# Nanobody mutations on the strand face of an arrestin-like domain

The binder, a nanobody, covers a patch of neighbouring strands and one connecting loop on an arrestin-like N-terminal domain-containing protein from an unclassified member of the Planctomycetota. Each chain is numbered sequentially from its first residue.

Target sequence: MAKLGIELNGNKTVFAPGEPVEGRIEWHLDANPTALELSLLWYTSGKGTRDVGLCGTHRVEHPGSFGSDNFRFTLPPGPYSFSGRLISLIWTLELTSTPGDETVRQEIVLSPTGKEITLPAISPMPSGQDEPS

Starting nanobody: QVQLQESGGGLVQSGGSLRLSCAASRNAFYLHTMGWYRQAPGNQRELVASIRLSGSTDYVDSVKGRFTISRDIAENTVYLQMNSLNPEDTAVYYCKGQNTYRNELLRYWGKGTQVTVSS

The target surface is mixed in character. Acidic side chains (Glu37, Asp51, Glu94, Asp101, Glu102) lie among threonines (Thr34, Thr96, Thr98, Thr103) and a small greasy area formed by Leu41, Val52 and Leu54. Two arginines, Arg50 and Arg105, add positive charge, and Pro99 and Gly100 form a loop. Structures and changes in binding were all computed, not measured in the laboratory, so whether any of these designs binds is unknown. Each step below started from the best design so far.

## Arg26→Ile

Arg26, in the first binding loop (CDR1), sat close to the target's Arg50, a pairing of like charges. The mutation put a neutral, greasy side chain there. Introduced into the binder, Arg26→Ile gave an affinity that was predicted to be compromised, and the starting design was kept. The model offered no reliable placement for Ile26. The contacts do not explain the result, since removing a charge beside Arg50 might have been expected to help.

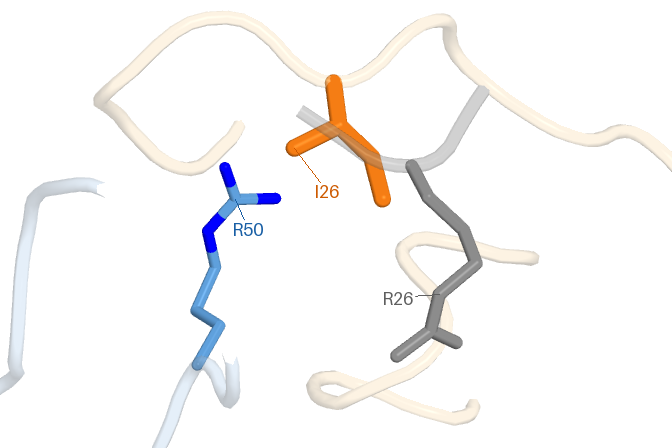
Close-up of Arg26→Ile beside target residue Arg50, with the old side chain in gray, the new one in orange and the target in blue. Here and below, any dashes link polar atoms that lie close in one sampled model; only those that persist from model to model count as bonds in the text.

## Arg52→Tyr and Arg107→Tyr

Arg52, in CDR2, formed a salt bridge with the target's Glu37, packed on Thr96 and hydrogen-bonded to Thr98, though it also lay near the positive Arg59. Arg107, in CDR3, made only slight contact with Asp101. Swapping in both tyrosines was predicted to leave a weaker binder of the target, and the starting design stayed in place. Neither tyrosine could be placed with confidence. Tyrosine cannot replace arginine's charge near Glu37, but the paired change leaves open how much that mattered.

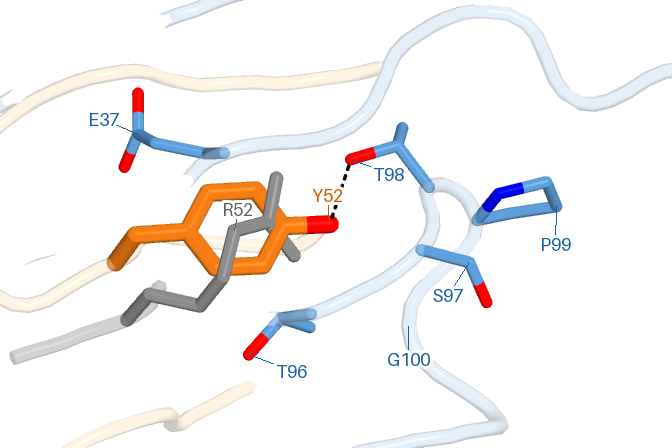
Close-up of Arg52→Tyr with target residues Glu37, Thr96, Ser97, Thr98, Pro99 and Gly100.

## Arg52→Gly and Thr100→Val

The same Arg52 was exchanged for glycine, alongside a mutation in CDR3. There, Thr100 packed on the target's Thr103 and Arg105 and hydrogen-bonded to Arg105 through its own backbone. Grafting the two mutations onto the best design so far was predicted to loosen its grip on the target, so the starting design was retained. No trustworthy contacts could be read for either new residue. A likely factor is that glycine has no side chain to cover Glu37 and Thr96; the share due to Val100 is unknown.

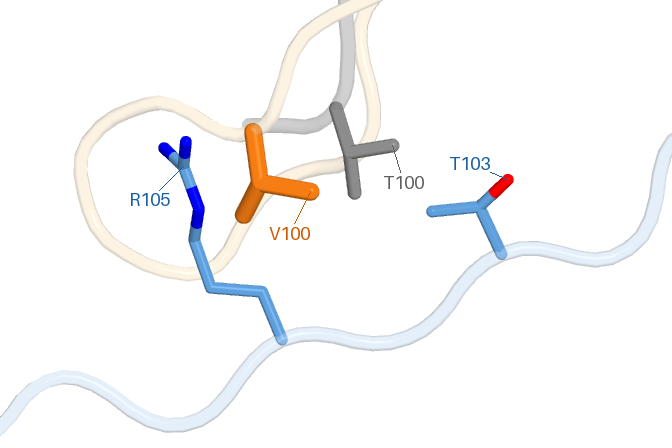
Close-up of Thr100→Val with target residues Thr103 and Arg105.

## Asn27→Leu and Ser56→Met

Asn27, in CDR1, just grazed the target's Arg50, while Ser56, in CDR2, hydrogen-bonded to Glu37. With leucine and methionine in their places, the computed affinity of the binder for the target fell, and the starting design was carried on. The new side chains had no dependable position in the model. Methionine is a poor substitute for serine as a hydrogen-bonding partner, which may have contributed, but the two mutations were not separated.

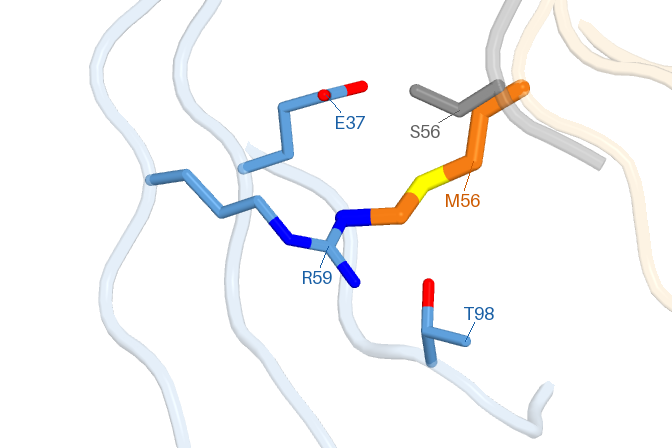
Close-up of Ser56→Met with target residues Glu37, Thr98 and Arg59.

## Ala28→Tyr and Ser56→Glu

Ala28, in CDR1, had no lasting contact with the target. Ser56 still held its hydrogen bond to Glu37. Introduced together, Ala28→Tyr and Ser56→Glu gave an affinity that was predicted to be compromised, leaving the starting design as the reference. Again, the positions of the new residues were too uncertain to interpret. Glu56 would bring a negative charge towards the negative Glu37, a plausible source of repulsion, although the bulky Tyr28 may also have played a part.

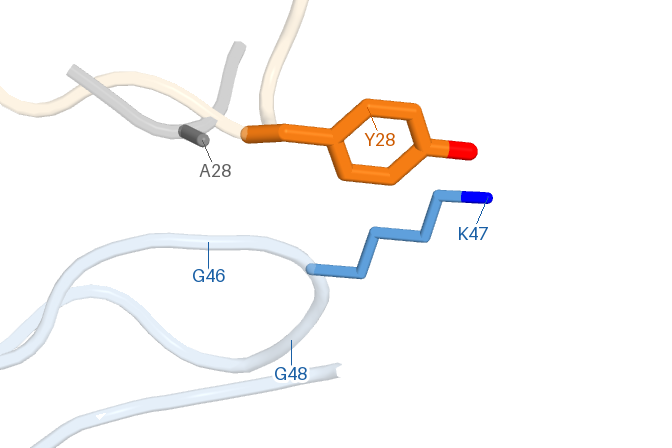
Close-up of Ala28→Tyr with target residues Gly46, Lys47 and Gly48.

## Tyr108→Gly

Tyr108, near the end of CDR3, had no lasting contact with the target. Swapping in glycine was predicted to leave an about equally good binder of the target, and the starting design was kept. Gly108 also made no lasting contact. The binder settled slightly differently, and His32 lost its hydrogen bond to the target's Arg105. The near-neutral result fits a side chain that was not part of the contact surface.

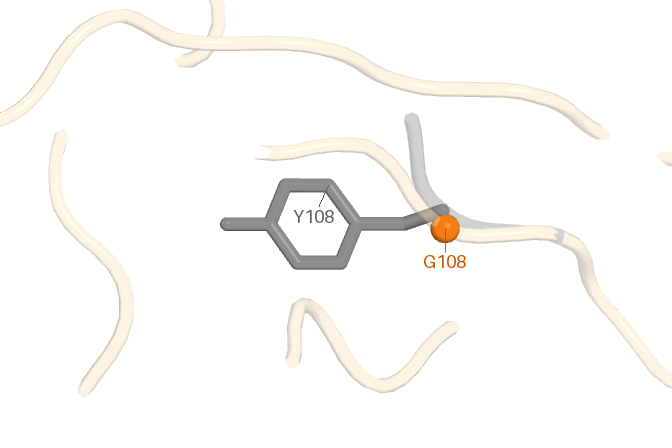
Close-up of Tyr108→Gly, the old binder laid onto the new pose, with no target residue close enough to be drawn.

## Asp58→Tyr

Asp58, in CDR2, lay at the edge of the target's Thr98 and Pro99 with little contact. Grafting Asp58→Tyr onto the best design so far was predicted to improve its grip on the target by a large margin, and this variant became the new best. Tyr58 packed against both residues. As the binder shifted, the side chain of Arg52 gained a hydrogen bond to the backbone of Ser97, and that of Gln98 gained one to the backbone of Asp101. His32 packed on Thr103 but lost its hydrogen bond to Arg105, and Thr100 no longer packed on Arg105. The likely gain was the broad aromatic ring, which can cover threonine and proline better than a small charged side chain.

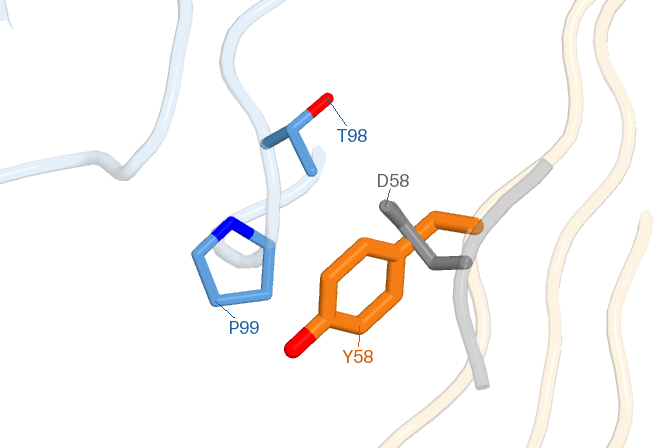
Close-up of Asp58→Tyr with target residues Thr98 and Pro99.

## Thr33→Glu and Arg52→Ile

Thr33, in CDR1, made slight contact with the target's Asp101 and Thr103. Arg52 now packed on Thr96 and hydrogen-bonded to Thr98 and the backbone of Ser97. With glutamate and isoleucine in these positions, the predicted affinity of the binder for the target fell sharply, and the Tyr58 design remained the best. No firm contacts emerged for either replacement. Glu33 would place a negative charge near Asp101, which may explain part of the loss, but the effect of Ile52 cannot be separated from it.

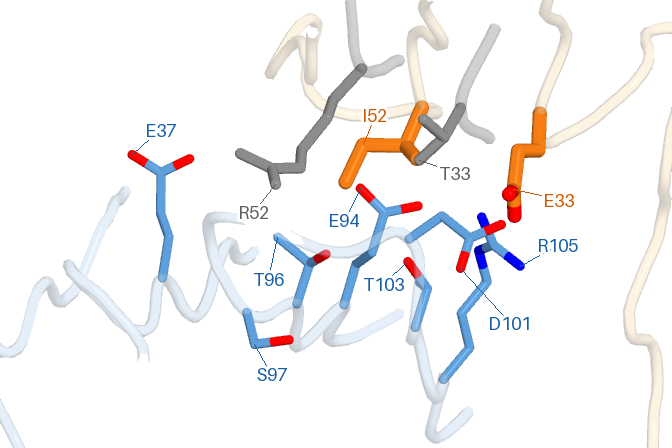
Close-up of Thr33→Glu and Arg52→Ile with target residues Glu37, Glu94, Thr96, Ser97, Asp101, Thr103 and Arg105.

## Tyr30→Leu and Arg102→Gly

Tyr30, in CDR1, packed on the target's Tyr43. Arg102, in CDR3, had no lasting contact. Introduced together, Tyr30→Leu and Arg102→Gly gave an affinity that was predicted to be improved, and the pair was carried forward. Leu30 packed on Arg50 instead, while Gly102 touched nothing steadily. Elsewhere, the backbone of Ala28 hydrogen-bonded to Arg50, His32 to Glu94 and Gln98 to Thr103. Leu30's new packing is a plausible contributor, but neither mutation was tested alone.

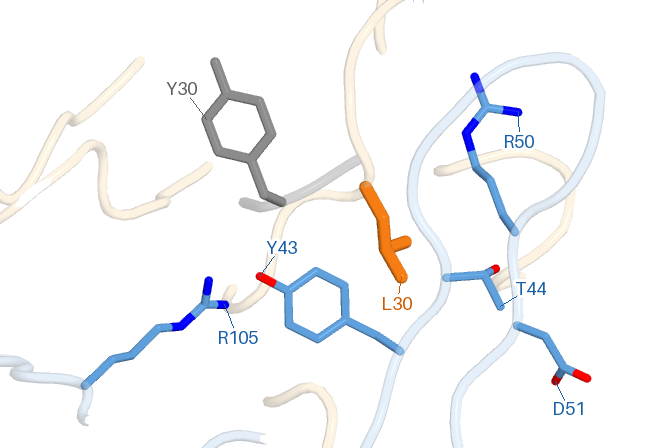
Close-up of Tyr30→Leu with target residues Tyr43, Thr44, Arg50, Asp51 and Arg105.

## Leu30→Lys and Ser56→Val

Leu30 was now packed on the target's Arg50, and Ser56 was hydrogen-bonded to Glu37. Swapping in lysine and valine was predicted to leave a much weaker binder of the target, so the Leu30 design remained the best. The model could not settle either new side chain. Lysine would bring a second positive charge close to Arg50, a likely penalty, though valine's inability to hydrogen-bond through its side chain may also have counted.

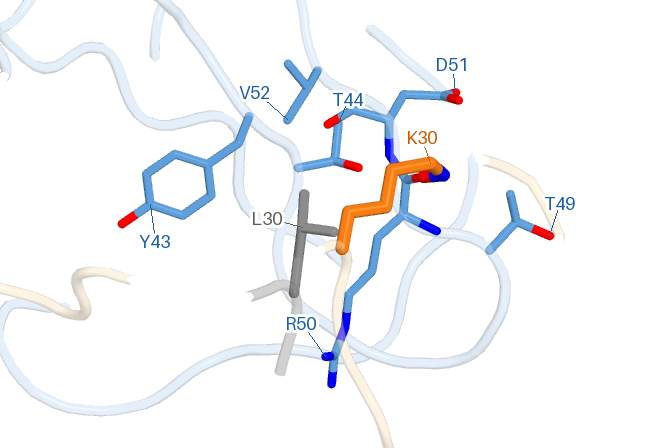
Close-up of Leu30→Lys with target residues Tyr43, Thr44, Thr49, Arg50, Asp51 and Val52.

## Ser54→Asp and Tyr58→Ile

Ser54, in CDR2, made light contact with the target's Glu37, Ser39, Leu41 and Leu54. Tyr58 packed on Thr98 and Pro99. Grafting both mutations onto the best design so far was predicted to loosen its grip on the target severely, and they were not kept. Neither residue had a dependable placement. Asp54 would sit near the like-charged Glu37, one probable cost, while the loss of the aromatic ring at position 58 could be another.

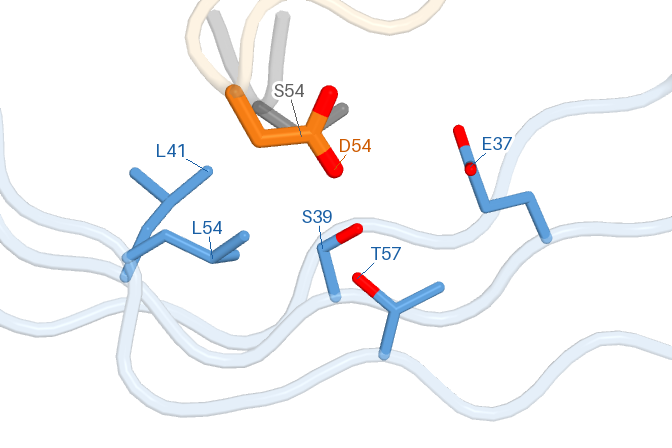
Close-up of Ser54→Asp, the variant laid onto the earlier design's pose, with target residues Glu37, Ser39, Leu41, Leu54 and Thr57.

## Arg52→Leu

Arg52 was by now heavily engaged: it had salt bridges with the target's Glu37 and Asp101, packing on Thr96, and hydrogen bonds to Thr98 and the backbone of Ser97. It still sat near Arg59. With Arg52→Leu, the predicted affinity of the binder for the target rose, and leucine was carried forward. Leu52 packed on Glu37 and Thr96, and the neighbouring Ser54 packed on the target's Leu54. The number of lost polar contacts would not have suggested this gain. One inference is that leucine kept useful cover while removing a positive charge from the vicinity of Arg59.

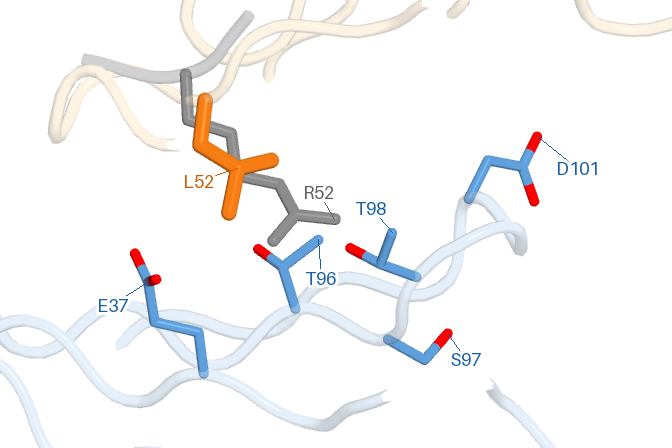
Close-up of Arg52→Leu with target residues Glu37, Thr96, Ser97, Thr98 and Asp101.

## His32→Asp

His32, in CDR1, packed on the target's Tyr43, Glu94 and Arg105, and hydrogen-bonded to Glu94 and Arg105. Introduced into the binder, His32→Asp gave an affinity that was predicted to be compromised, and the Leu52 design stayed the best. Asp32 formed a salt bridge with Arg105 but came close to the like-charged Glu94. Asn99 and Thr100 also lost hydrogen bonds to Arg105. Repulsion from Glu94 may have offset the new salt bridge.

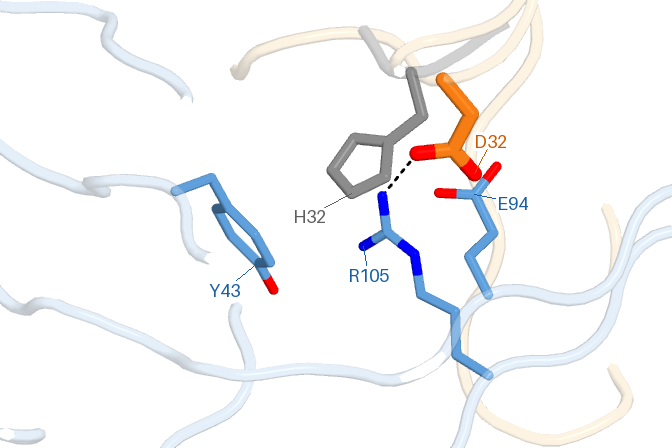
Close-up of His32→Asp with target residues Tyr43, Glu94 and Arg105.

## Ser56→Lys and Tyr58→Phe

Ser56 hydrogen-bonded to the target's Glu37, and Tyr58 packed on Thr98 and Pro99. Swapping in lysine and phenylalanine was predicted to leave a far weaker binder of the target, and the Leu52 design was retained. Phe58 kept the packing on Thr98 and Pro99. Lys56 packed on Glu37 but approached Arg59, and in the shifted pose Leu52 and Ser54 lost their packing on Glu37 and Leu54. The like charges of Lys56 and Arg59 offer a plausible reason, though the loss of tyrosine's hydroxyl was not tested separately.

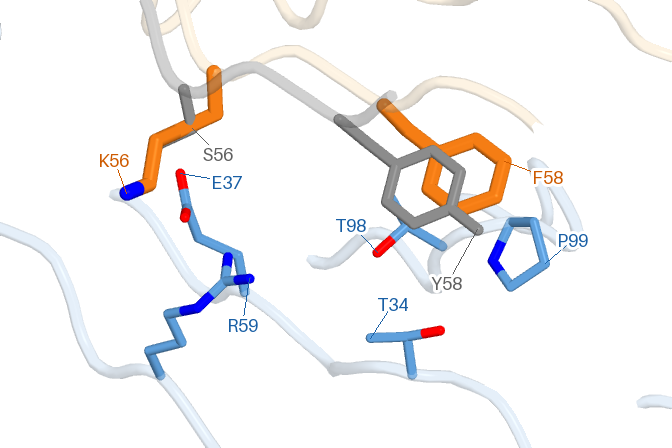
Close-up of Ser56→Lys and Tyr58→Phe with target residues Thr34, Glu37, Arg59, Thr98 and Pro99.

## His32→Asp and Thr100→Val

His32 had the contacts with Tyr43, Glu94 and Arg105 described above. Thr100 hydrogen-bonded to the target's Arg105 through both backbone and side chain. Grafting the two mutations onto the best design so far was predicted to improve its grip on the target, and both were carried forward. Asp32 again paired with Arg105 near Glu94, while Val100 packed on Thr103 and Arg105. Thr33 now packed on Asp101 and Leu105 on Glu102. The side chain of Arg107 hydrogen-bonded to the backbone of Gly100 but lost its salt bridge with Asp101. Since Asp32 alone had been unfavourable, adding Val100 made the difference in its presence, perhaps through its greasy packing. Val100 without Asp32 was not tested in this background.

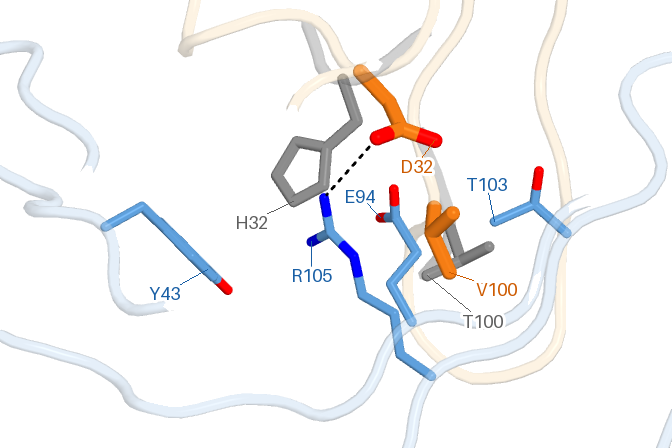
Close-up of His32→Asp and Thr100→Val with target residues Tyr43, Glu94, Thr103 and Arg105.

## The final design

The last variant was the best overall, with a predicted affinity far better than that of the starting design. It carried Tyr30→Leu, His32→Asp, Arg52→Leu, Asp58→Tyr, Thr100→Val and Arg102→Gly.

Final nanobody: QVQLQESGGGLVQSGGSLRLSCAASRNAFLLDTMGWYRQAPGNQRELVASILLSGSTYYVDSVKGRFTISRDIAENTVYLQMNSLNPEDTAVYYCKGQNVYGNELLRYWGKGTQVTVSS

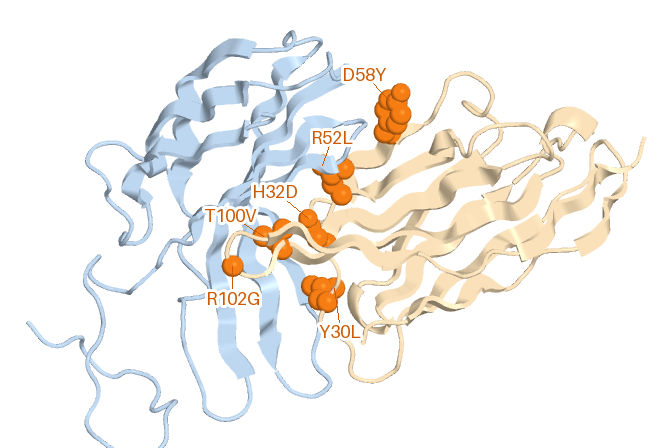
The whole final complex, with the target in pale blue, the binder in pale orange and the side chains that differ from the start as orange spheres.

## What this target wants from a binder

The predictions favoured an aromatic side chain at binder position 58, where tyrosine covered the target's Thr98 and Pro99. Phenylalanine kept that packing, but its own effect remained hidden behind Lys56. At position 52, leucine was favoured over arginine; glycine, tyrosine and isoleucine appeared only in losing pairs, so their individual effects are unsettled.

Position 56 was best left as serine, hydrogen-bonded to Glu37. Methionine, glutamate, valine and lysine all came with losses, though always beside another mutation. Leucine at position 30 suited Arg50 in a favourable pair, and lysine there was a doubtful choice. Aspartate at position 32 was favoured only together with valine at position 100, so the two are best treated as a unit.

The predictions also advised against adding negative charge at positions 33, 54 and 56, near Asp101 or Glu37, although each such test was paired. Elsewhere, Lys96 kept a salt bridge with Asp101 and was never varied. Arg26 was better kept than replaced by isoleucine, for reasons the contacts do not show. Position 108 appeared tolerant, at least of glycine.